# Mutating a minibinder against a glycosyltransferase

A phenylalanine marks this site on a glycosyltransferase family 2 protein from Enterobacteriaceae, offering both its ring and its strand's backbone to a 66-residue minibinder. All structures and binding outcomes here were computed, and none comes from an experiment.

Target: MIKTTVIIPYKNNPDALRRALVSVSSQTVPVSIIVIDDNSEKWCSAEKIVQEQNKFSDITIITHKNNQGGGAARNSGIIKAKTQYIAFLDCDDYWDEDKIEKQEVLFENIKNEKAIIFSSIKVVNENLDVINLYV

Starting binder: RVVPVDDNTAVFFADDDDDDDDDVVLKLTWKDDWAYVSFERYKNGKPLETEPTIRVRSSNMMIAIR

Predicted starting complex, target first:
Amino acid sequence: MIKTTVIIPYKNNPDALRRALVSVSSQTVPVSIIVIDDNSEKWCSAEKIVQEQNKFSDITIITHKNNQGGGAARNSGIIKAKTQYIAFLDCDDYWDEDKIEKQEVLFENIKNEKAIIFSSIKVVNENLDVINLYV
Amino acid sequence: RVVPVDDNTAVFFADDDDDDDDDVVLKLTWKDDWAYVSFERYKNGKPLETEPTIRVRSSNMMIAIR
Repeated sequence: MIKTTVIIPYKNNPDALRRALVSVSSQTVPVSIIVIDDNSEKWCSAEKIVQEQNKFSDITIITHKNNQGGGAARNSGIIKAKTQYIAFLDCDDYWDEDKIEKQEVLFENIKNEKAIIFSSIKVVNENLDVINLYV
Repeated sequence: RVVPVDDNTAVFFADDDDDDDDDVVLKLTWKDDWAYVSFERYKNGKPLETEPTIRVRSSNMMIAIR
């Protein structure tokens, strides 16, 4: 069962998108992928990059008709995502292969609390009380 | 529930089964490769105190929305 959607905002950087997609596809747990193509040129559109790899089983491409910026791209991904968890990967970044697995475990340990996790892990409940701090 | 406020802002409302006397709103503001995270508490529709804004790199953030 896929629990996490990874949102990747993208514009005109095909080598970075290829690396980001490898990072996500190599995660130790299955994820859904949403790439938001913020009006890239056709020769490097997200659709073209995804088709050339032809190995993603759960990927959605959203193409903006105008350059709206990384924030609008991320918001479009949030609206489309349907999984319990949403993670964000800028296309010029790269994750360790067990990043999503580790963060899913942390969320499971906080039992029905809404939470935000980041690199200096700070776990809060829906009232923003710090429940745990993992180093 | 997610409501995009503008191109760089998304707001998440707490969706619990209790009454709506106390609400918590998560606000995300995107800037470059950063996410600015703030939480706002409301009682009877009126804002209480605002928590300090936290800045986190967008690639390090993961949200639980169940």

Residues numbered above 66 are the target's, as is T4; all others are the binder's. At the start, binder residues 61–65 paired with the target backbone at Q84, I86, F88, A115 and I117. The binder's first two strands lay against the helix bearing R74, N75 and I78, while its S58 and S59 hydrogen-bonded to D90.

## M61V and I63A

The first candidate was predicted to be neutral. Both positions kept their backbone hydrogen bonds, although the smaller side chains gave up contacts, V61 with I116 and A63 with F88. New contacts elsewhere, including R41 with V130, may have compensated. The starting design remained the best design so far.

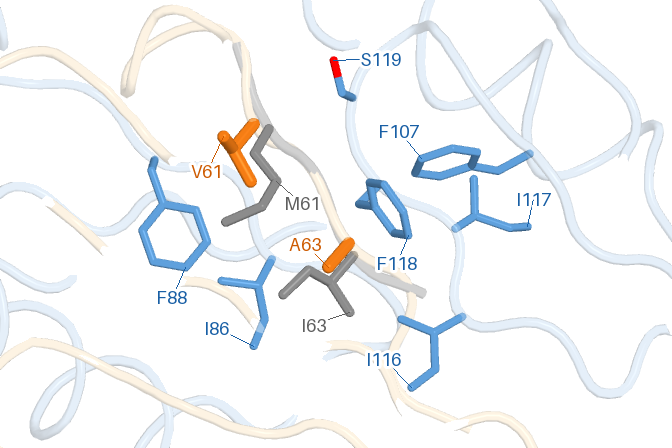
I63A and M61V near I86, F88 and I116, with old side chains gray, new ones orange and target residues blue. These views use one predicted model apiece and draw its polar contacts as dashes; the text follows the consensus of the predictions, so the two can differ.

## A10S, F39Y and E51R

These mutations were predicted to be harmless, but were not kept. On the second strand, the S10 hydroxyl gained a hydrogen bond to N75, while W30 lost its own. The binder shifted, with Y39 leaving I116 and L128, and R51 leaving L128, both for Y134.

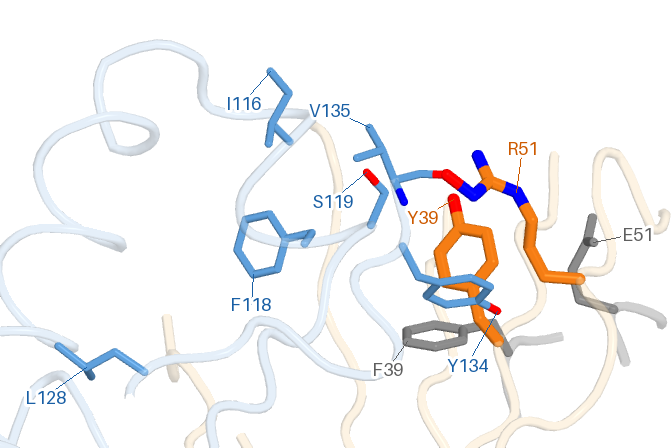
F39Y and E51R with the target's I116, L128 and Y134.

## F39M and S58M

This pair was predicted to be deleterious and was dropped. F39 had rested against I116 and L128, and S58 had hydrogen-bonded to R74 and D90. The candidate could not be placed reliably, so its contacts are unknown and neither methionine can be singled out.

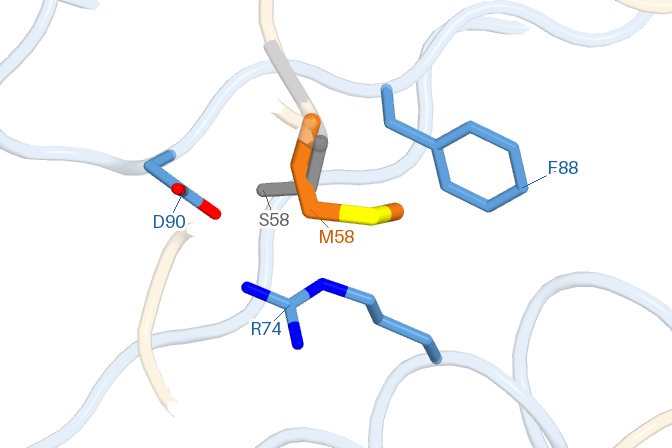
S58M beside R74, F88 and D90.

## M61V

Alone, this loop mutation was predicted to be neutral and was set aside. Valine kept the backbone pairing and side-chain contact with F88 but no longer reached I116, suggesting that methionine's extra reach mattered little.

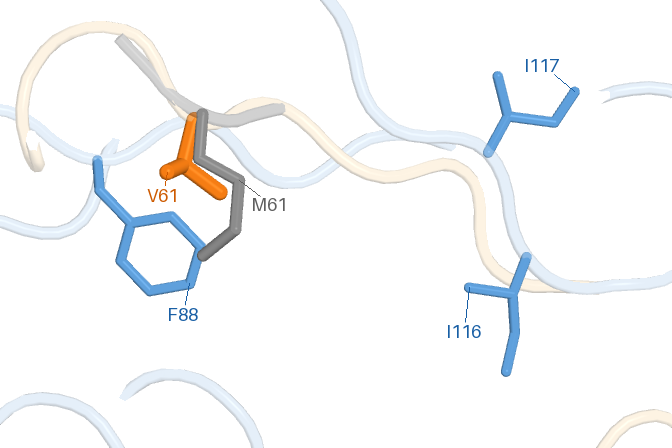
M61V with F88, I116 and I117.

## D32G

Glycine in this loop was expected to leave binding about the same, and was not adopted. The backbone hydrogen bond to R74 faded to a marginal contact, so that bond appeared dispensable.

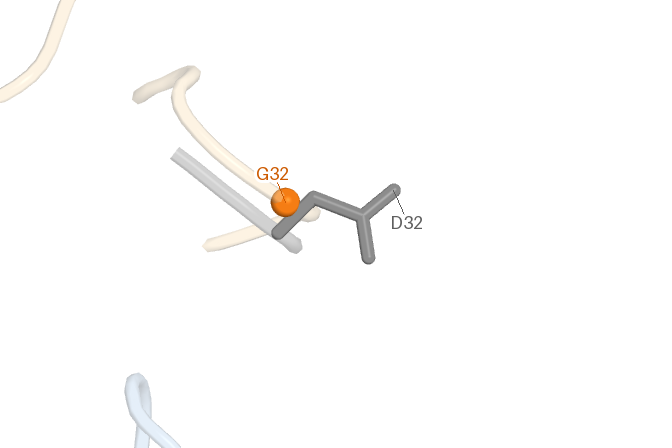
D32G, with no target residue near enough to draw.

## P4R and R57S

The prediction was again neutral, and neither mutation was retained. On the first strand, arginine gave up proline's hydrophobic contact with I79; on the fifth, serine lost arginine's faint contact with D93. Closer engagement of D90 by S59 may have offset this.

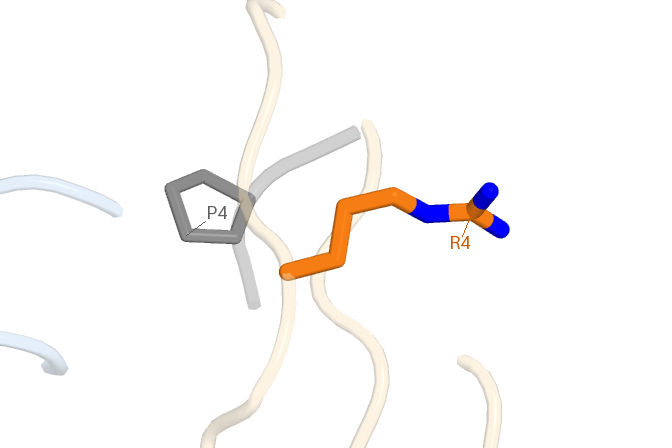
P4R, with the old binder overlaid on the new pose and no target residue close enough to show.

## I54V

Removing a methyl group from this fifth-strand residue was predicted to be harmless, and the starting design stayed. Isoleucine had only grazed F118 and K122, so valine's lack of a stable contact presumably cost little.

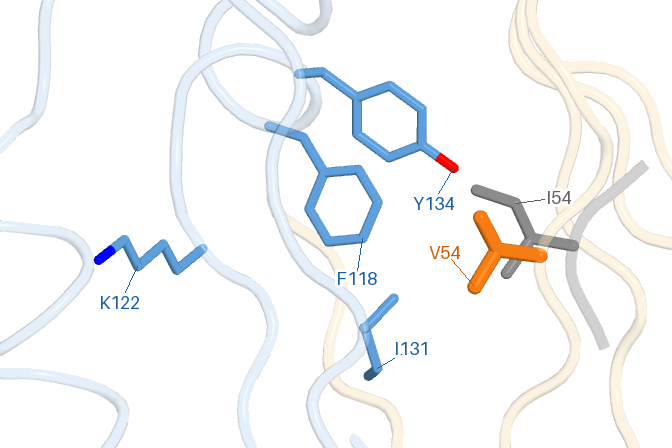
I54V with F118, K122, I131 and Y134.

## F12L and M61L

This candidate was expected to be a stronger binder and became the best design so far. L12, on the second strand, lost phenylalanine's contact with I78; L61 held on to F88 but released I116. The binder shifted, yet the contacts show only losses and do not explain the gain. Neither mutation can take sole credit.

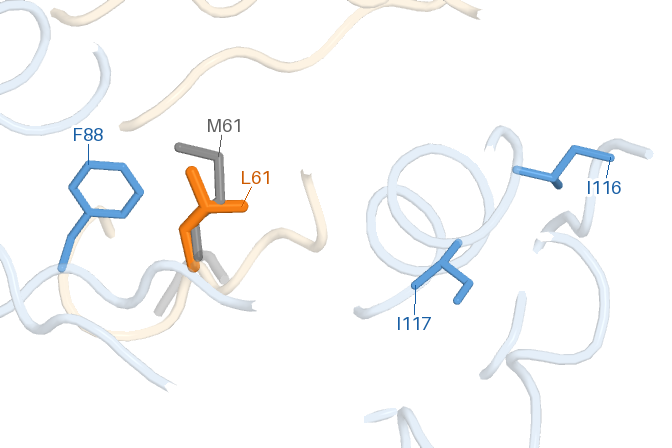
M61L near F88, I116 and I117.

## S58M

Methionine in this loop was predicted to be harmful and was discarded. It exchanged serine's hydrogen bonds to R74 and D90 for contacts with R74 and F88. The binder moved, and T9 and W30 lost their hydrogen bonds to N75, suggesting that the side chain was too bulky here.

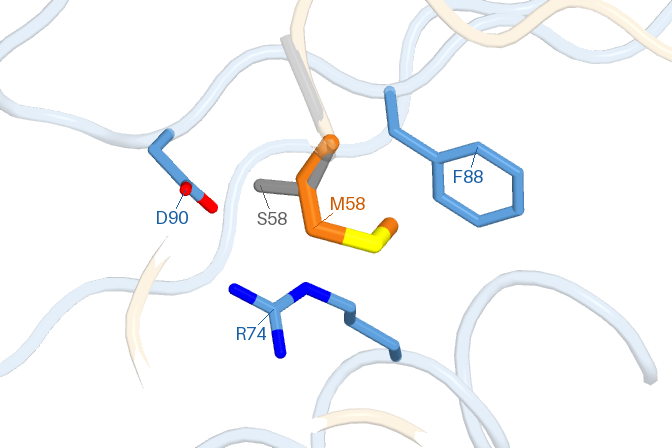
S58M with the target's R74, F88 and D90.

## T9H and V37D

Together these were predicted to be deleterious, and neither was kept. H9 preserved threonine's backbone hydrogen bond to N75, and position 37 had no consistent target contact before or after. The pose changed, perhaps because aspartate suits the fourth strand poorly, but the contacts give no clear cause.

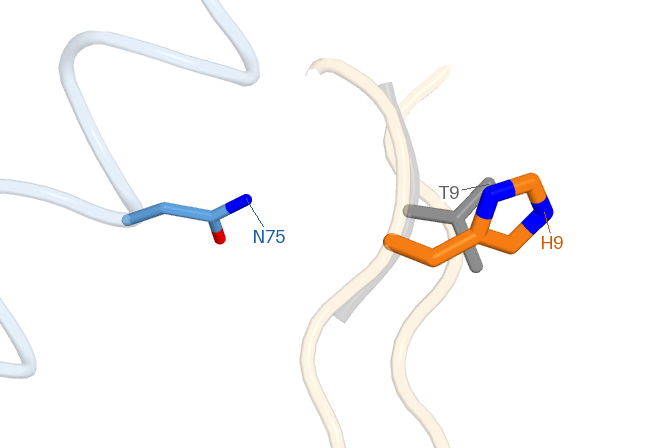
T9H next to N75.

## D32R and I65L

This candidate was predicted to be neutral, leaving the best design so far in place. Despite a shifted pose, both loop residues kept their roles: R32 bonded to R74 through its backbone, and L65 paired with Q84 and touched I86. Backbone bonding could explain why the charge reversal was tolerated.

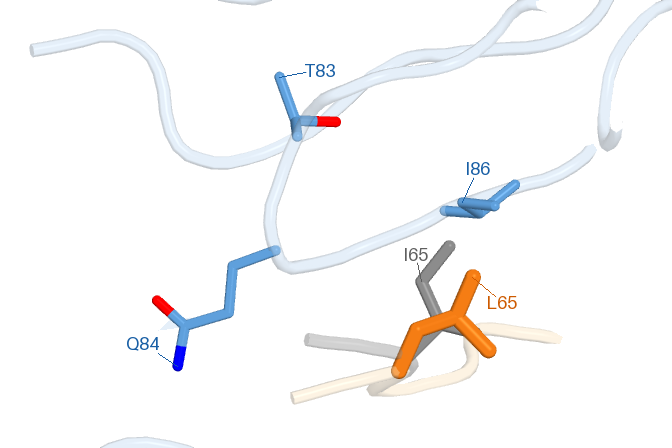
I65L with T83, Q84 and I86.

## A10V

Valine was predicted to be beneficial and was carried forward. Alanine had scarcely reached N75, whereas valine sat against it as the binder adjusted its position. Its branched side chain, well suited to a strand, probably filled space beside the target helix.

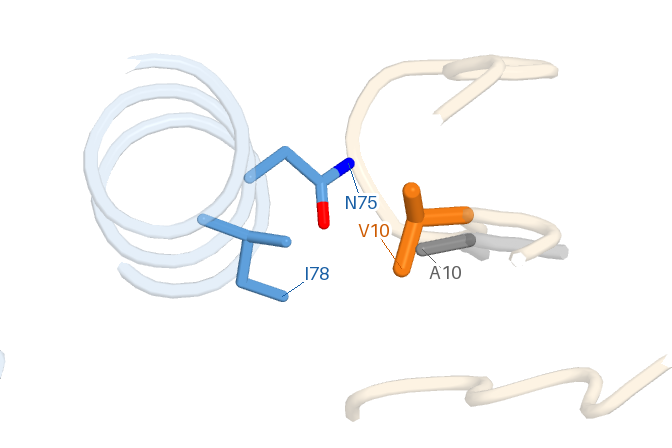
A10V beside N75 and I78.

## V10A and M62L

The resulting candidate was expected to be a weaker binder and was dropped. Alanine withdrew from N75, and the pose shifted. On the sixth strand, L62 still met Y85, A87, Q103 and F107 but lost methionine's reach to T4. Reversing the helpful A10V could account for the decline, leaving leucine's effect uncertain.

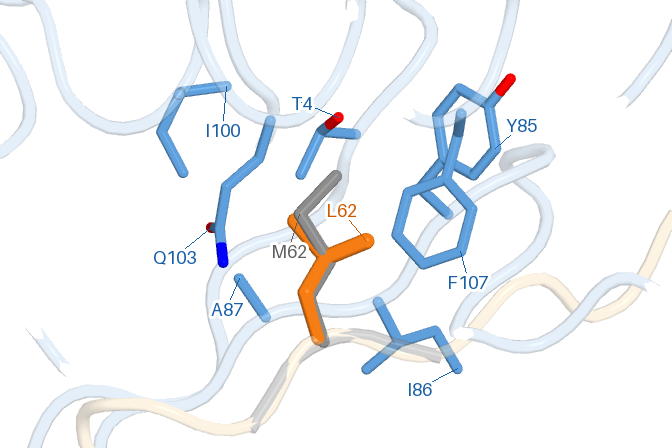
M62L among T4, Y85, A87, Q103 and F107.

## L26P

Proline was predicted to be harmful, so leucine stayed. Both touched I116, and the contacts offer no explanation. Proline lacks a backbone NH and may have disturbed the binder's third strand.

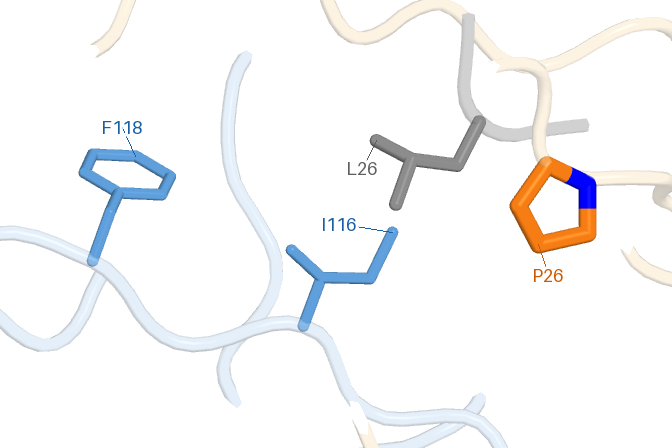
L26P with I116 and F118.

## D7Y

This loop mutation was predicted to be deleterious and was not retained. Tyrosine kept aspartate's backbone pairing and contact with A72, and added a contact with Q68 and a backbone hydrogen bond to N75. Those gains do not explain the result; aspartate may simply suit the turn better.

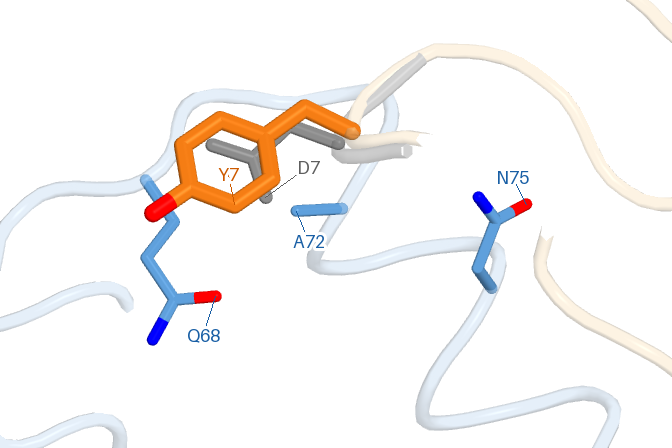
D7Y with Q68, A72 and N75.

## R66M

Changing the last residue was predicted to be neutral, and arginine remained. It had only brushed Q84, and methionine found no lasting partner, so this end seemed to contribute little.

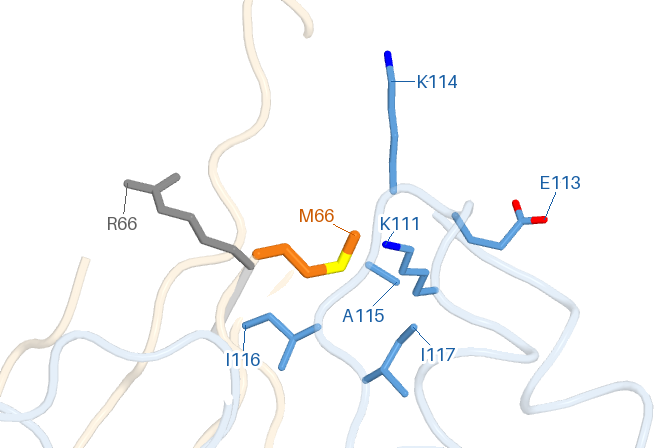
R66M with target residues including K114, A115 and I116.

## V37A, I54V and S58A

The three together were predicted to be helpful, giving a new best design so far. Strand positions 37 and 54 made no stable target contact before or after. A58 traded serine's hydrogen bonds to R74 and D90 for a nonpolar contact with R74. Alanine may fit snugly where methionine crowded, but it was never tested alone.

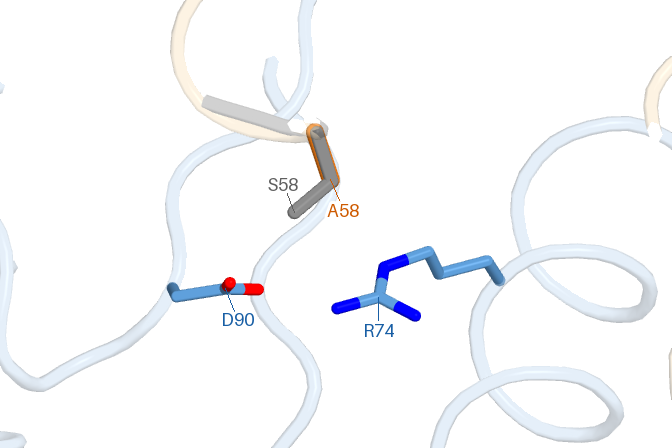
S58A beside R74 and D90.

## L61V and I63V

This candidate was expected to be a much weaker binder and was discarded. Backbone pairing with F88 and I86 survived, and V61 still touched F88, but V63 moved from I86's side chain to I116, and A58 lost R74. Smaller residues at both positions had been tolerated in the starting design, so the cost probably depended on context or on V63 specifically.

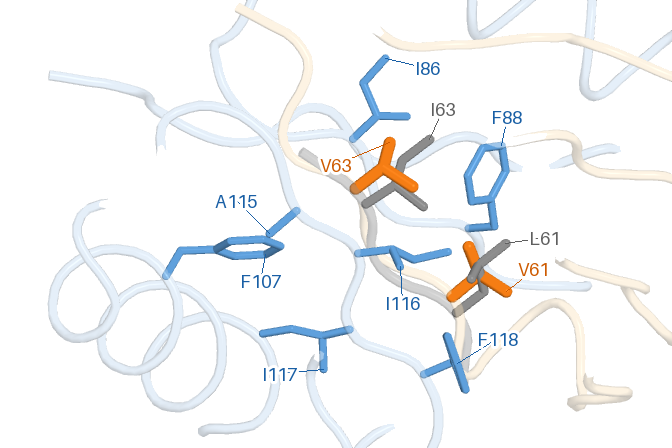
I63V and L61V with I86, F88 and I116.

## N60Q, L61V and I63V

This combination was also predicted to be harmful and was not kept. Like asparagine, Q60 only skimmed the target near K99. Both valines kept their backbone bonds and reached I116, with V61 still on F88 and V63 on I86. A58 again lost R74, a possible shared cause of the two declines.

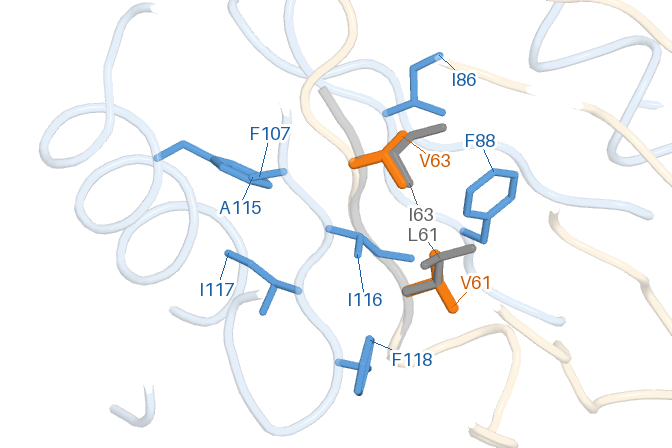
I63V and L61V among I86, F88, I116 and I117.

## What this target wants from a binder

The best design overall carried A10V, F12L, V37A, I54V, S58A and M61L. It was predicted to bind far better than the start, with a confidently modelled interface.

Final binder: RVVPVDDNTVVLFADDDDDDDDDVVLKLTWKDDWAYASFERYKNGKPLETEPTVRVRASNLMIAIR

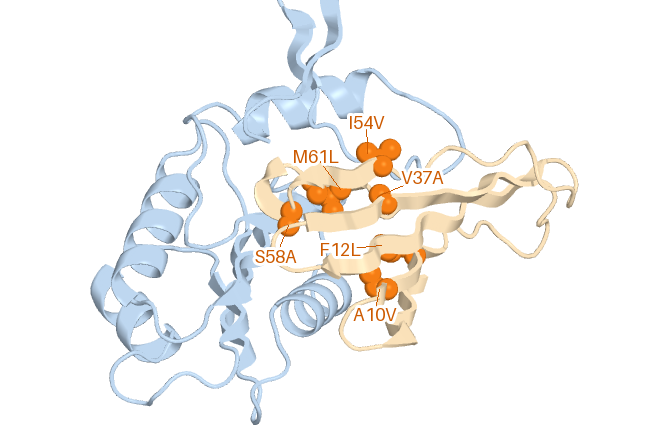
The final complex, with the target pale blue, the binder pale orange and side chains changed from the start as orange spheres.

The predictions favor a hydrophobic binder segment paired with the target's strand: L61 on F88, I63 on I86, M62 reaching among T4, Y85, A87, Q103 and F107, and A64 against Y85 and F107. Along the helix, they favor valine at 10 against N75 and a small residue at 58 beside R74, although alanine's support comes from a combined change.

The final model also relied on residues never varied: aromatic W30 against G71, R74 and F88 and bonded to N75, and polar S59 bonded to D90, D93 and W95. Backbone hydrogen bonds from positions 6, 7 and 9 held N75 and A72.

Positions 32, 54 and 66 appeared tolerant. The predictions argue against methionine at 58, proline at 26, tyrosine at 7, and, in the final design, valine at both 61 and 63. They also disfavored T9H with V37D, and V10A with M62L. Added contacts alone did not guarantee stronger predicted binding.